# A minibinder for Priestia 3-isopropylmalate dehydratase

The starting design is a helical minibinder of 94 residues, set against a largely β-stranded surface of 3-isopropylmalate dehydratase from Priestia (the target sequence may cover just one domain). Every structure and every effect on binding described here is computed, and none is measured.

Target sequence: MSGAISIISIIPYTYVERKIKRTQKVTIQHSKDMCLYTDNIQTENDCFHINSIFDISYKCVSKESGFLYLHTNQGMFAYTIHTDPAAFIAAYKDIKKKG

Starting design: NSARRRLLRNLTERQVETEMRARLRNPRQLPAEDFVEPVVDLLEVYPRRTARLAARYLIRRIEELARDPEEDEDYRRAYREAVRQLREWLRRNQ

Co-folded model of the target and the binder:
């Protein structure tokens, strides 16, 4: 039996994809999940080990949106979000307290 | 902010380029209207000398993206605006 992987916290973010359809380039926006596990954060394109993340912060842009920043040893990575990140950030901080 | 202090390190120019290259691997990860602010905010992560190296690298790479005739005009416009703001930042942070 494969081990069960428990998602500790989850937050959706906007991801942009470009496709070629009948020789036309089409830009499509998707909602993707950022998933917090005990030892990593997983996104569509990246997996960040918890030890490589130094902080997670949020900057509100409008009433309905903002940027979630992952501050890592490879620099800062930004994600557009449309939900309140407070629970996700709190869960991350709880994991880091044990480290 | 101790996590930010760990990010404040003395990087060589090659190390800065490697980090910036990784961050621009997928520039369309963000919607076009959301591209500029995070790129400029990135400079606040590093001490001034390192931030200046990052800014110079980002300008070169983003200008290349802005010149791609196959790119959507909304993205080309965002790239040009990012370059403008990065250059202004460099002037203010001599």
């Amino acid at each position: 039996m494969s081990g069960a992987i428990s998602i500790i916290s989850i937050i959706p973010y906007t991801y942009v994809e470009r496709k070629i359809k009948r020789t036309q380039k089409v830009t499509i926006q998707h909602s993707k999940d950022m998933c917090l596990y005990t030892d990593n954060i997983q996104t569509e394109n990246d997996c960040f080990h918890i030890n490589s993340i130094f902080d997670i912060s949020y900057k509100c842009v409008s009433k309905e949106s903002g940027f979630l920043y992952l501050h890592t040893n490879q620099g800062m990575f930004a994600y557009t979000i449309h939900t309140d990140p407070a629970a996700f950030i709190a869960a991350y901080k709880d994991i880091k307290k044990k480290g | 902010n101790s996590a930010r202090r760990r990010l404040l390190r003395n990087l060589t120019e090659r190390q800065v380029e490697t980090e910036m290259r990784a961050r621009l691997r997928n520039p369309r990860q963000l919607p076009a209207e959301d591209f500029v602010e995070p790129v400029v905010d990135l400079l606040e992560v590093y001490p001034r000398r390192t931030a200046r190296l990052a800014a110079r690298y980002l300008i070169r790479r983003i200008e290349e993206l802005a010149r791609d005739p196959e790119e959507d005009e909304d993205y080309r416009r965002a790239y040009r605006e990012a370059v403008r703001q990065l250059r202004e930042w460099l002037r203010r942070n001599q």

The binder's first helix runs past target Gln74 to Phe77 and ends at binder Gln29, whose backbone pairs with that of target Val16. A short binder loop, Leu30 and Pro31, leads into the second helix, which lies across target Lys59, Phe67, Tyr69, Met76 and Ala78. Farther along, the binder's acidic Glu70, Glu71 and Asp72 face target Arg18, Lys25 and Thr27. Each round alters the incumbent, the best design so far.

## The end of the first helix and the face of the second

Round 1 tries Gln29Val, and the modelled interface deteriorates sharply. Binder Gln29 rests against target Tyr15 and Tyr79 while making its backbone hydrogen bond to Val16. With valine, no reliable pose emerges. A short, β-branched side chain may both fall short of the tyrosines and disturb the end of the helix.

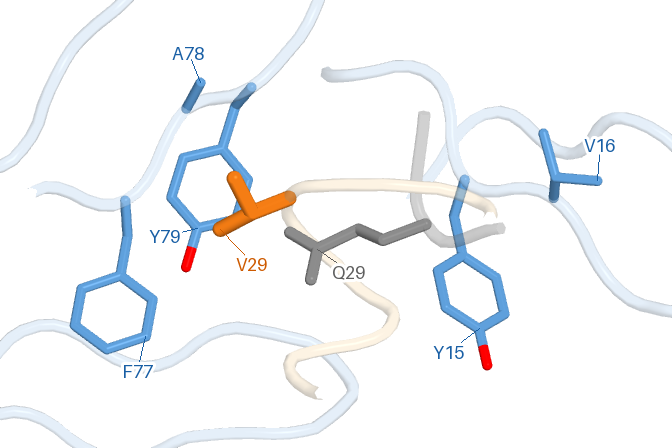
Gln29Val, with the variant laid onto the earlier pose near target Tyr15, Val16 and Tyr79; the old side chain is gray, the new one orange and target residues blue. Only one of the repeated predictions is pictured each time, with dashes for its possible hydrogen bonds; a bond that most other predictions lack is treated as absent in the text.

In round 2, Leu7Arg + Asp34Tyr gives a much poorer predicted binder. In the incumbent, binder Leu7 lies against target Phe54, and binder Asp34 touches Phe67 and hydrogen-bonds to Thr80. The variant cannot be placed with confidence. Charge at a hydrophobic contact and bulk at a small polar one are both plausible causes.

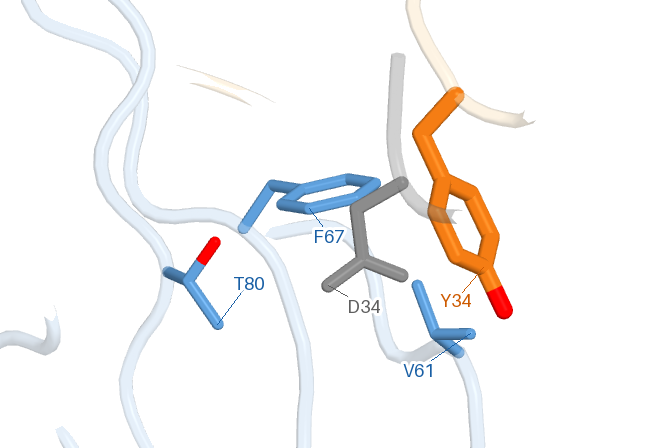
Asp34Tyr beside target Val61, Phe67 and Thr80.

Round 3, Glu37Tyr, leaves the modelled interface about as good as before. Binder Glu37 forms a salt bridge with target Lys59 and packs against both it and Phe67; tyrosine keeps only the Phe67 contact. Elsewhere, binder Asn26 gains a hydrogen bond to the target's Ala78 backbone, while the acidic loop loses some polar contacts. The salt bridge looks dispensable, but the change is not kept.

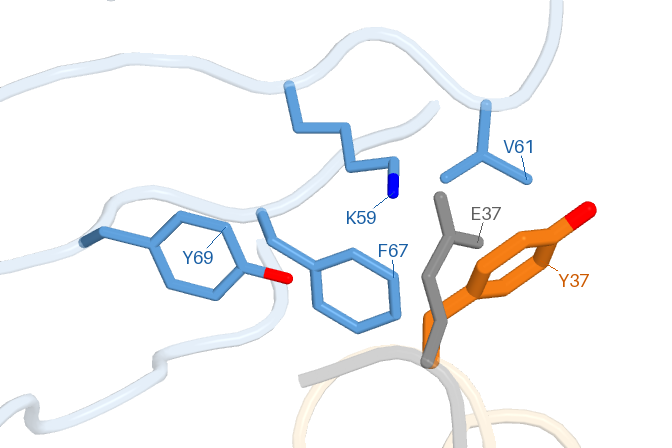
Glu37Tyr among target Lys59, Phe67 and Tyr69.

Round 4 combines Pro31Ala + Glu37Lys and is an essentially equal predicted binder. Binder Pro31 sits on target Thr14, Val16 and Gln29, whereas alanine only grazes the latter two. Binder Lys37 still packs against target Lys59 and Phe67, despite bringing like charges together. The pose moves and the two changes could offset each other, but position 37 again seems not to need an acid. The incumbent stays.

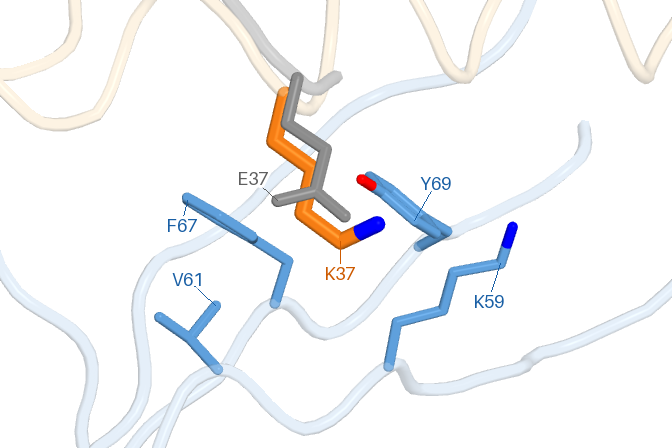
Glu37Lys next to target Lys59, Phe67 and Tyr69.

With Pro38Gln in round 5, the modelled interface deteriorates. Binder Pro38 nestles among target Phe67, Tyr69 and Ala78. Glutamine adds a hydrogen bond to Thr80 but leaves Tyr69, and binder Leu30 comes away from target Ala78 and Tyr79. The longer polar side chain probably spoils a close nonpolar fit.

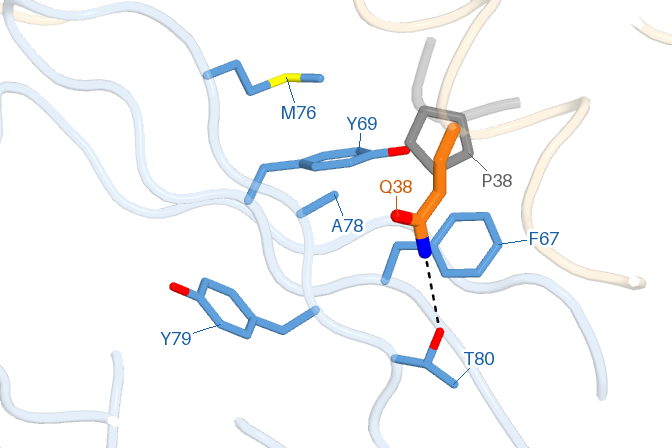
Pro38Gln with target Phe67, Tyr69, Ala78 and Thr80.

## The second helix and the acidic loop region

Round 6 brings Pro38Leu + Glu71Trp, a far poorer predicted binder. It replaces the compact proline over target Phe67, Tyr69 and Ala78 and removes the salt bridge between binder Glu71 and target Arg18. No dependable pose results. Leucine may be too large for the site, although the change at 71 could equally be responsible.

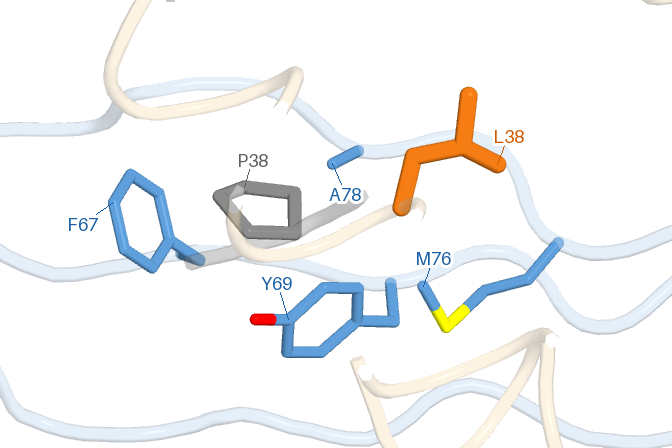
Pro38Leu, laid onto the earlier pose, near target Phe67, Tyr69 and Ala78.

Under Asp34Leu + Glu70Arg, in round 7, the modelled interface deteriorates. Binder Leu34 touches target Phe67 and Thr80 but cannot make aspartate's hydrogen bond to the threonine. Binder Arg70 retains the backbone hydrogen bonds to target Arg18 and Lys25, yet loses glutamate's salt bridge and packing with Lys25. Each change removes a polar interaction, so either could contribute.

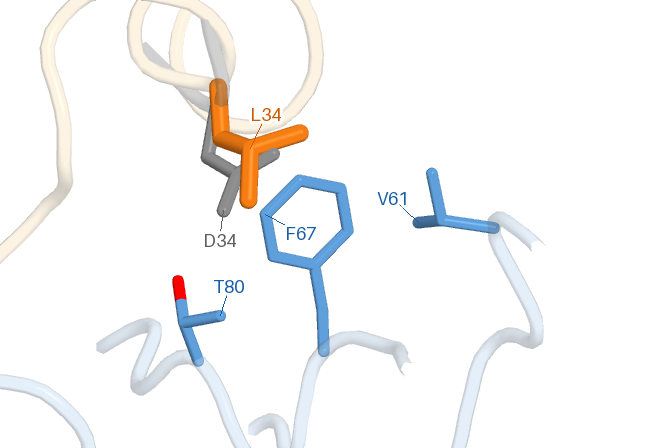
Asp34Leu beside target Val61, Phe67 and Thr80.

Round 8 makes the single change Tyr75Leu, and the result is a much poorer predicted binder. Binder Tyr75, in the fourth helix, only brushes target Val16 and Thr27. Leucine packs against Arg18 in a shifted pose, where binder Pro31 loses target Gln29 and binder Leu42 loses Met76. Tyrosine's own contacts hardly explain so large an effect; it may help hold the binder in shape or in position.

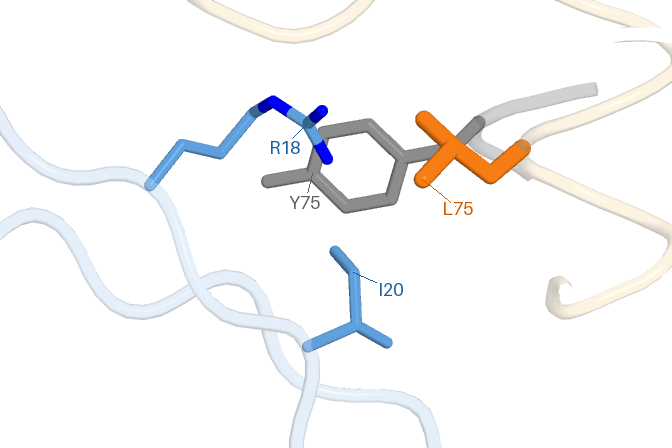
Tyr75Leu near target Arg18 and Ile20, with the old binder laid onto the new pose.

## Around target Met76, Phe67 and Val16

In round 9, Arg23His + Tyr46Leu makes the modelled interface deteriorate severely. Binder Arg23 lies along target Phe77 and hydrogen-bonds to the Met76 backbone, while binder Tyr46 scarcely reaches Gly75. The variant finds no convincing pose. Histidine lacks arginine's reach, which is a tempting explanation, but a structural role for Tyr46 cannot be excluded.

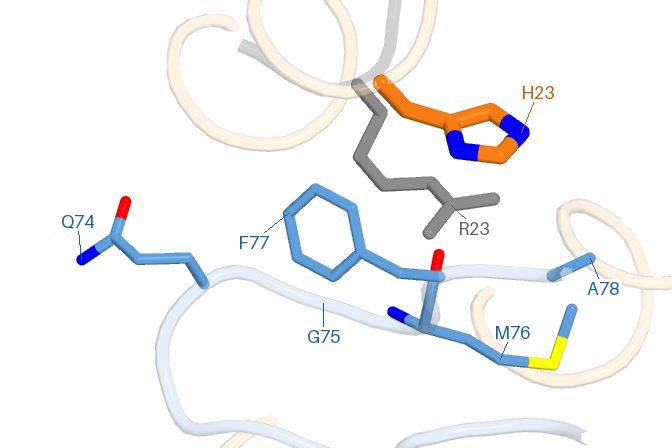
Arg23His, laid onto the earlier pose, beside target Gln74, Met76 and Phe77.

Round 10 tries Glu37Met, and the modelled interface improves. Methionine gives up the salt bridge but still packs against target Lys59 and Phe67. Its flexible, uncharged chain plausibly suits the lysine's hydrocarbon stem and the aromatic ring, where tyrosine reaches only the ring and charged side chains are harder to bury. Other contacts rearrange too: binder Arg9 meets target Asn73, and binder Glu70 loses its salt bridge to Lys25. Met37 is carried forward in the new incumbent.

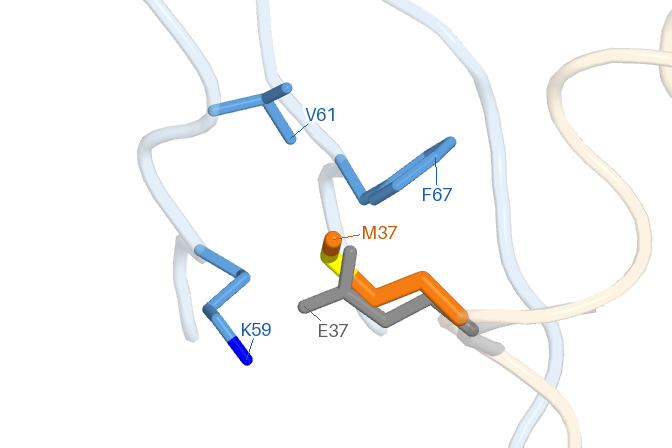
Glu37Met against target Lys59, Val61 and Phe67.

Pro31Met + Glu70Asp, in round 11, yields a far poorer predicted binder. Binder Pro31 covers target Thr14, Val16 and Gln29, and binder Glu70 now contributes only a backbone hydrogen bond to Arg18. No trustworthy pose remains. Since alanine at 31 is tolerated in round 4, methionine's bulk is a reasonable suspect, though the shortened acid is not cleared.

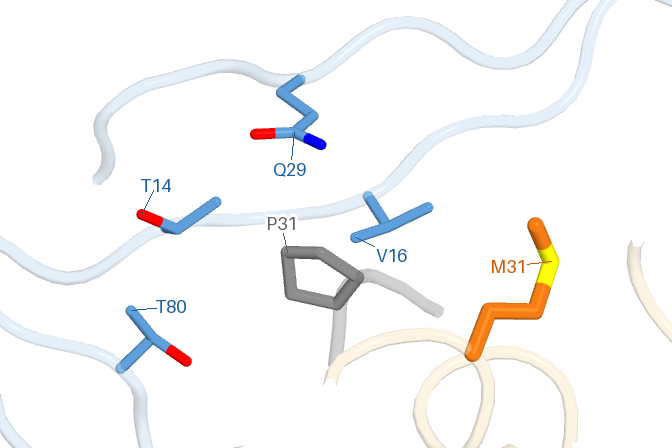
Pro31Met, laid onto the earlier pose, near target Thr14, Val16 and Gln29.

The change in round 12 is Leu42Phe, and the modelled interface deteriorates markedly. Binder Leu42 rests on target Met76; phenylalanine touches Gly75 as well. Meanwhile binder Arg9 parts from target Asn73, and binder Glu19 from Gln74. The larger ring may unsettle the fit around this target loop, costing more than its added contact supplies.

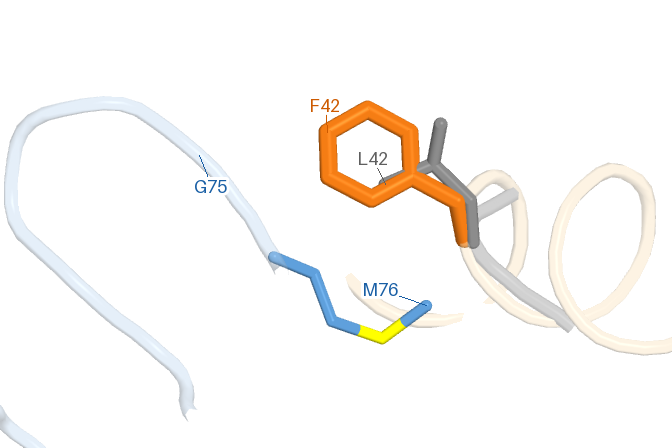
Leu42Phe beside target Gly75 and Met76.

Round 13 tests Asp34Arg + Leu42Phe, which is also a much poorer predicted binder. Binder Arg34 reaches target Val61 and Phe67 but drops the hydrogen bond to Thr80, and binder Phe42 stays on Met76. Phenylalanine alone already causes a large loss, so all that can be said of arginine is that it fails to rescue it.

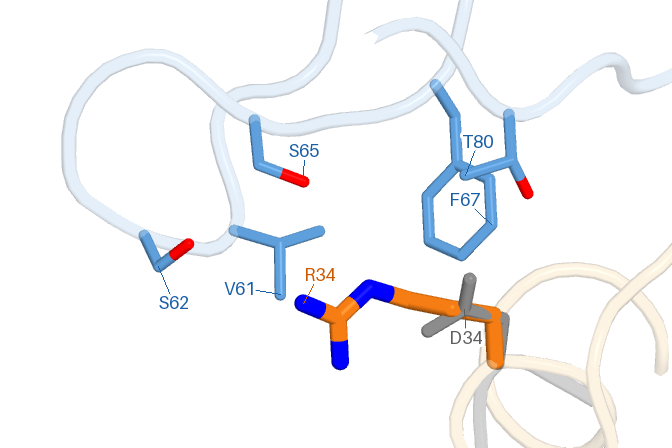
Asp34Arg among target Val61, Phe67 and Thr80.

With Leu30Ser in round 14, the modelled interface deteriorates drastically. Binder Leu30 packs against target Ala78 and Tyr79, and the serine variant has no credible pose. A small polar residue cannot cover that nonpolar patch, which suggests that leucine is an anchor.

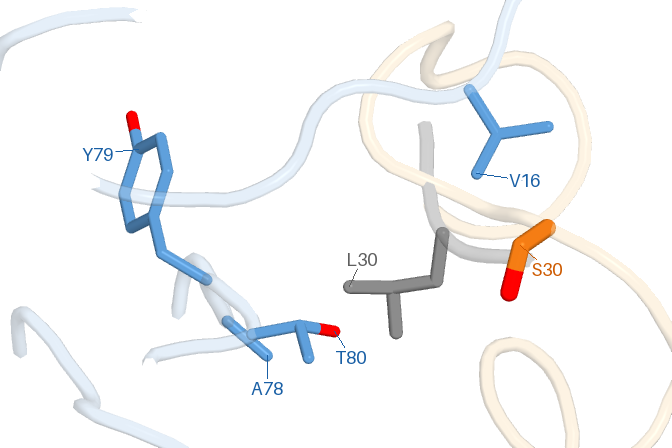
Leu30Ser near target Val16, Ala78 and Tyr79.

Round 15, Asp34Gln, produces a poorer predicted binder. Like aspartate, glutamine touches target Phe67 and hydrogen-bonds to Thr80. The pose shifts, however, separating binder Arg9 and Glu19 from target Asn73 and Gln74. The hydrogen bond alone is apparently not enough, and aspartate's short length or its charge may matter.

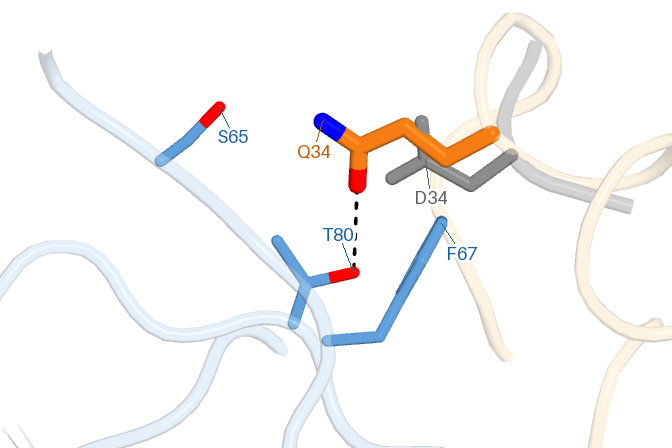
Asp34Gln beside target Ser65, Phe67 and Thr80.

## Around target Ala78 and His71

Round 16 introduces Pro27Phe + Val45Asn, giving a better predicted binder. Binder Pro27 has no consistent contact, while phenylalanine packs on target Ala78. Binder Val45 only skims target His71 and Met76, while asparagine hydrogen-bonds to His71. Binder Arg23 also settles along target Gln74 to Met76, though binder Gln29 loses its contacts with Ala78 and Tyr79. Both changes give an underused position a suitable partner, and neither can be credited alone. Both enter the incumbent.

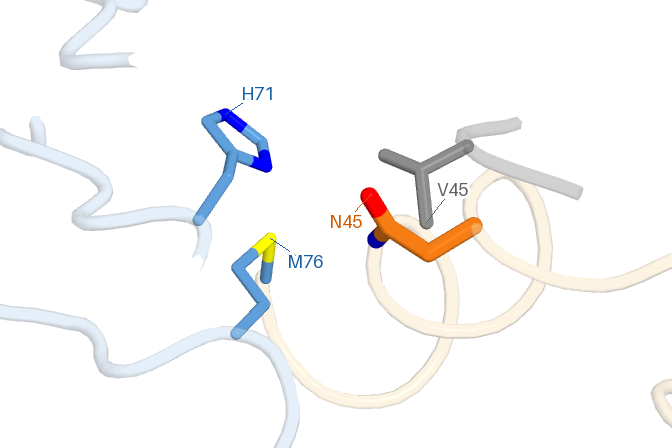
Val45Asn beside target His71 and Met76.

In round 17, Arg6Trp + Arg9His leaves the modelled interface much the same. Binder Arg6 packs on target His71, and binder Arg9 touches Asn73 and hydrogen-bonds to its backbone. Neither replacement holds a lasting contact, and the hydrogen bond from binder Asn45 to His71 disappears. New contacts, from binder Arg4 to target Phe54 and binder Arg23 to the Met76 backbone, may compensate. The incumbent stands.

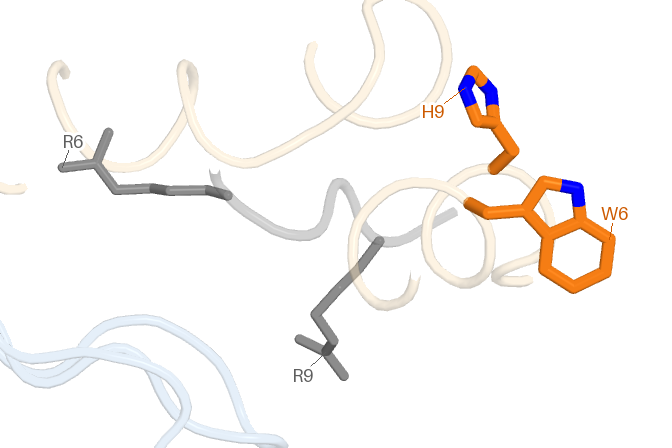
Arg6Trp + Arg9His, with the old binder laid onto the new pose and no target residue close enough to be drawn.

## What this target wants from a binder

The best design is that of round 16, carrying Pro27Phe + Glu37Met + Val45Asn. It is a far better predicted binder than the start, with a confidently modelled interface.

Final design: NSARRRLLRNLTERQVETEMRARLRNFRQLPAEDFVMPVVDLLENYPRRTARLAARYLIRRIEELARDPEEDEDYRRAYREAVRQLREWLRRNQ

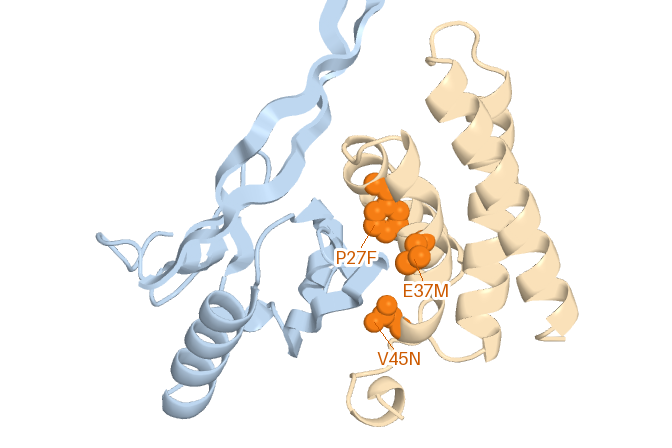
The whole final complex, with the target pale blue, the binder pale orange and the side chains that differ from the start as orange spheres.

The predictions favor closely fitted nonpolar packing across the target's strands. On the binder, that means leucine at 30 over target Ala78 and Tyr79, compact proline at 38 over Phe67 and Tyr69, and leucine at 42 on Met76. At binder position 37, they prefer methionine against target Lys59 and Phe67 to a salt bridge; binder Asp41 still pairs with that lysine.

Around this core, the models favor binder Gln29 beside target Tyr15 and Val16, a short acid at 34 for Thr80, and an aromatic Tyr75 despite its slight contact. Binder Phe27 on target Ala78 and Asn45 at His71 are supported as a pair. Binder Leu7, Arg23, Pro31 and the acids at 70 and 71 are sensible to retain, though each is tested only alongside another change. The arginines at 6 and 9 appear replaceable.

The predictions argue against shrinking binder positions 29, 30 and 75, lengthening 34, putting a long polar residue at 38, or enlarging 42 to a ring. An added contact is no gain in modelled binding if the surrounding fit loosens to make room for it.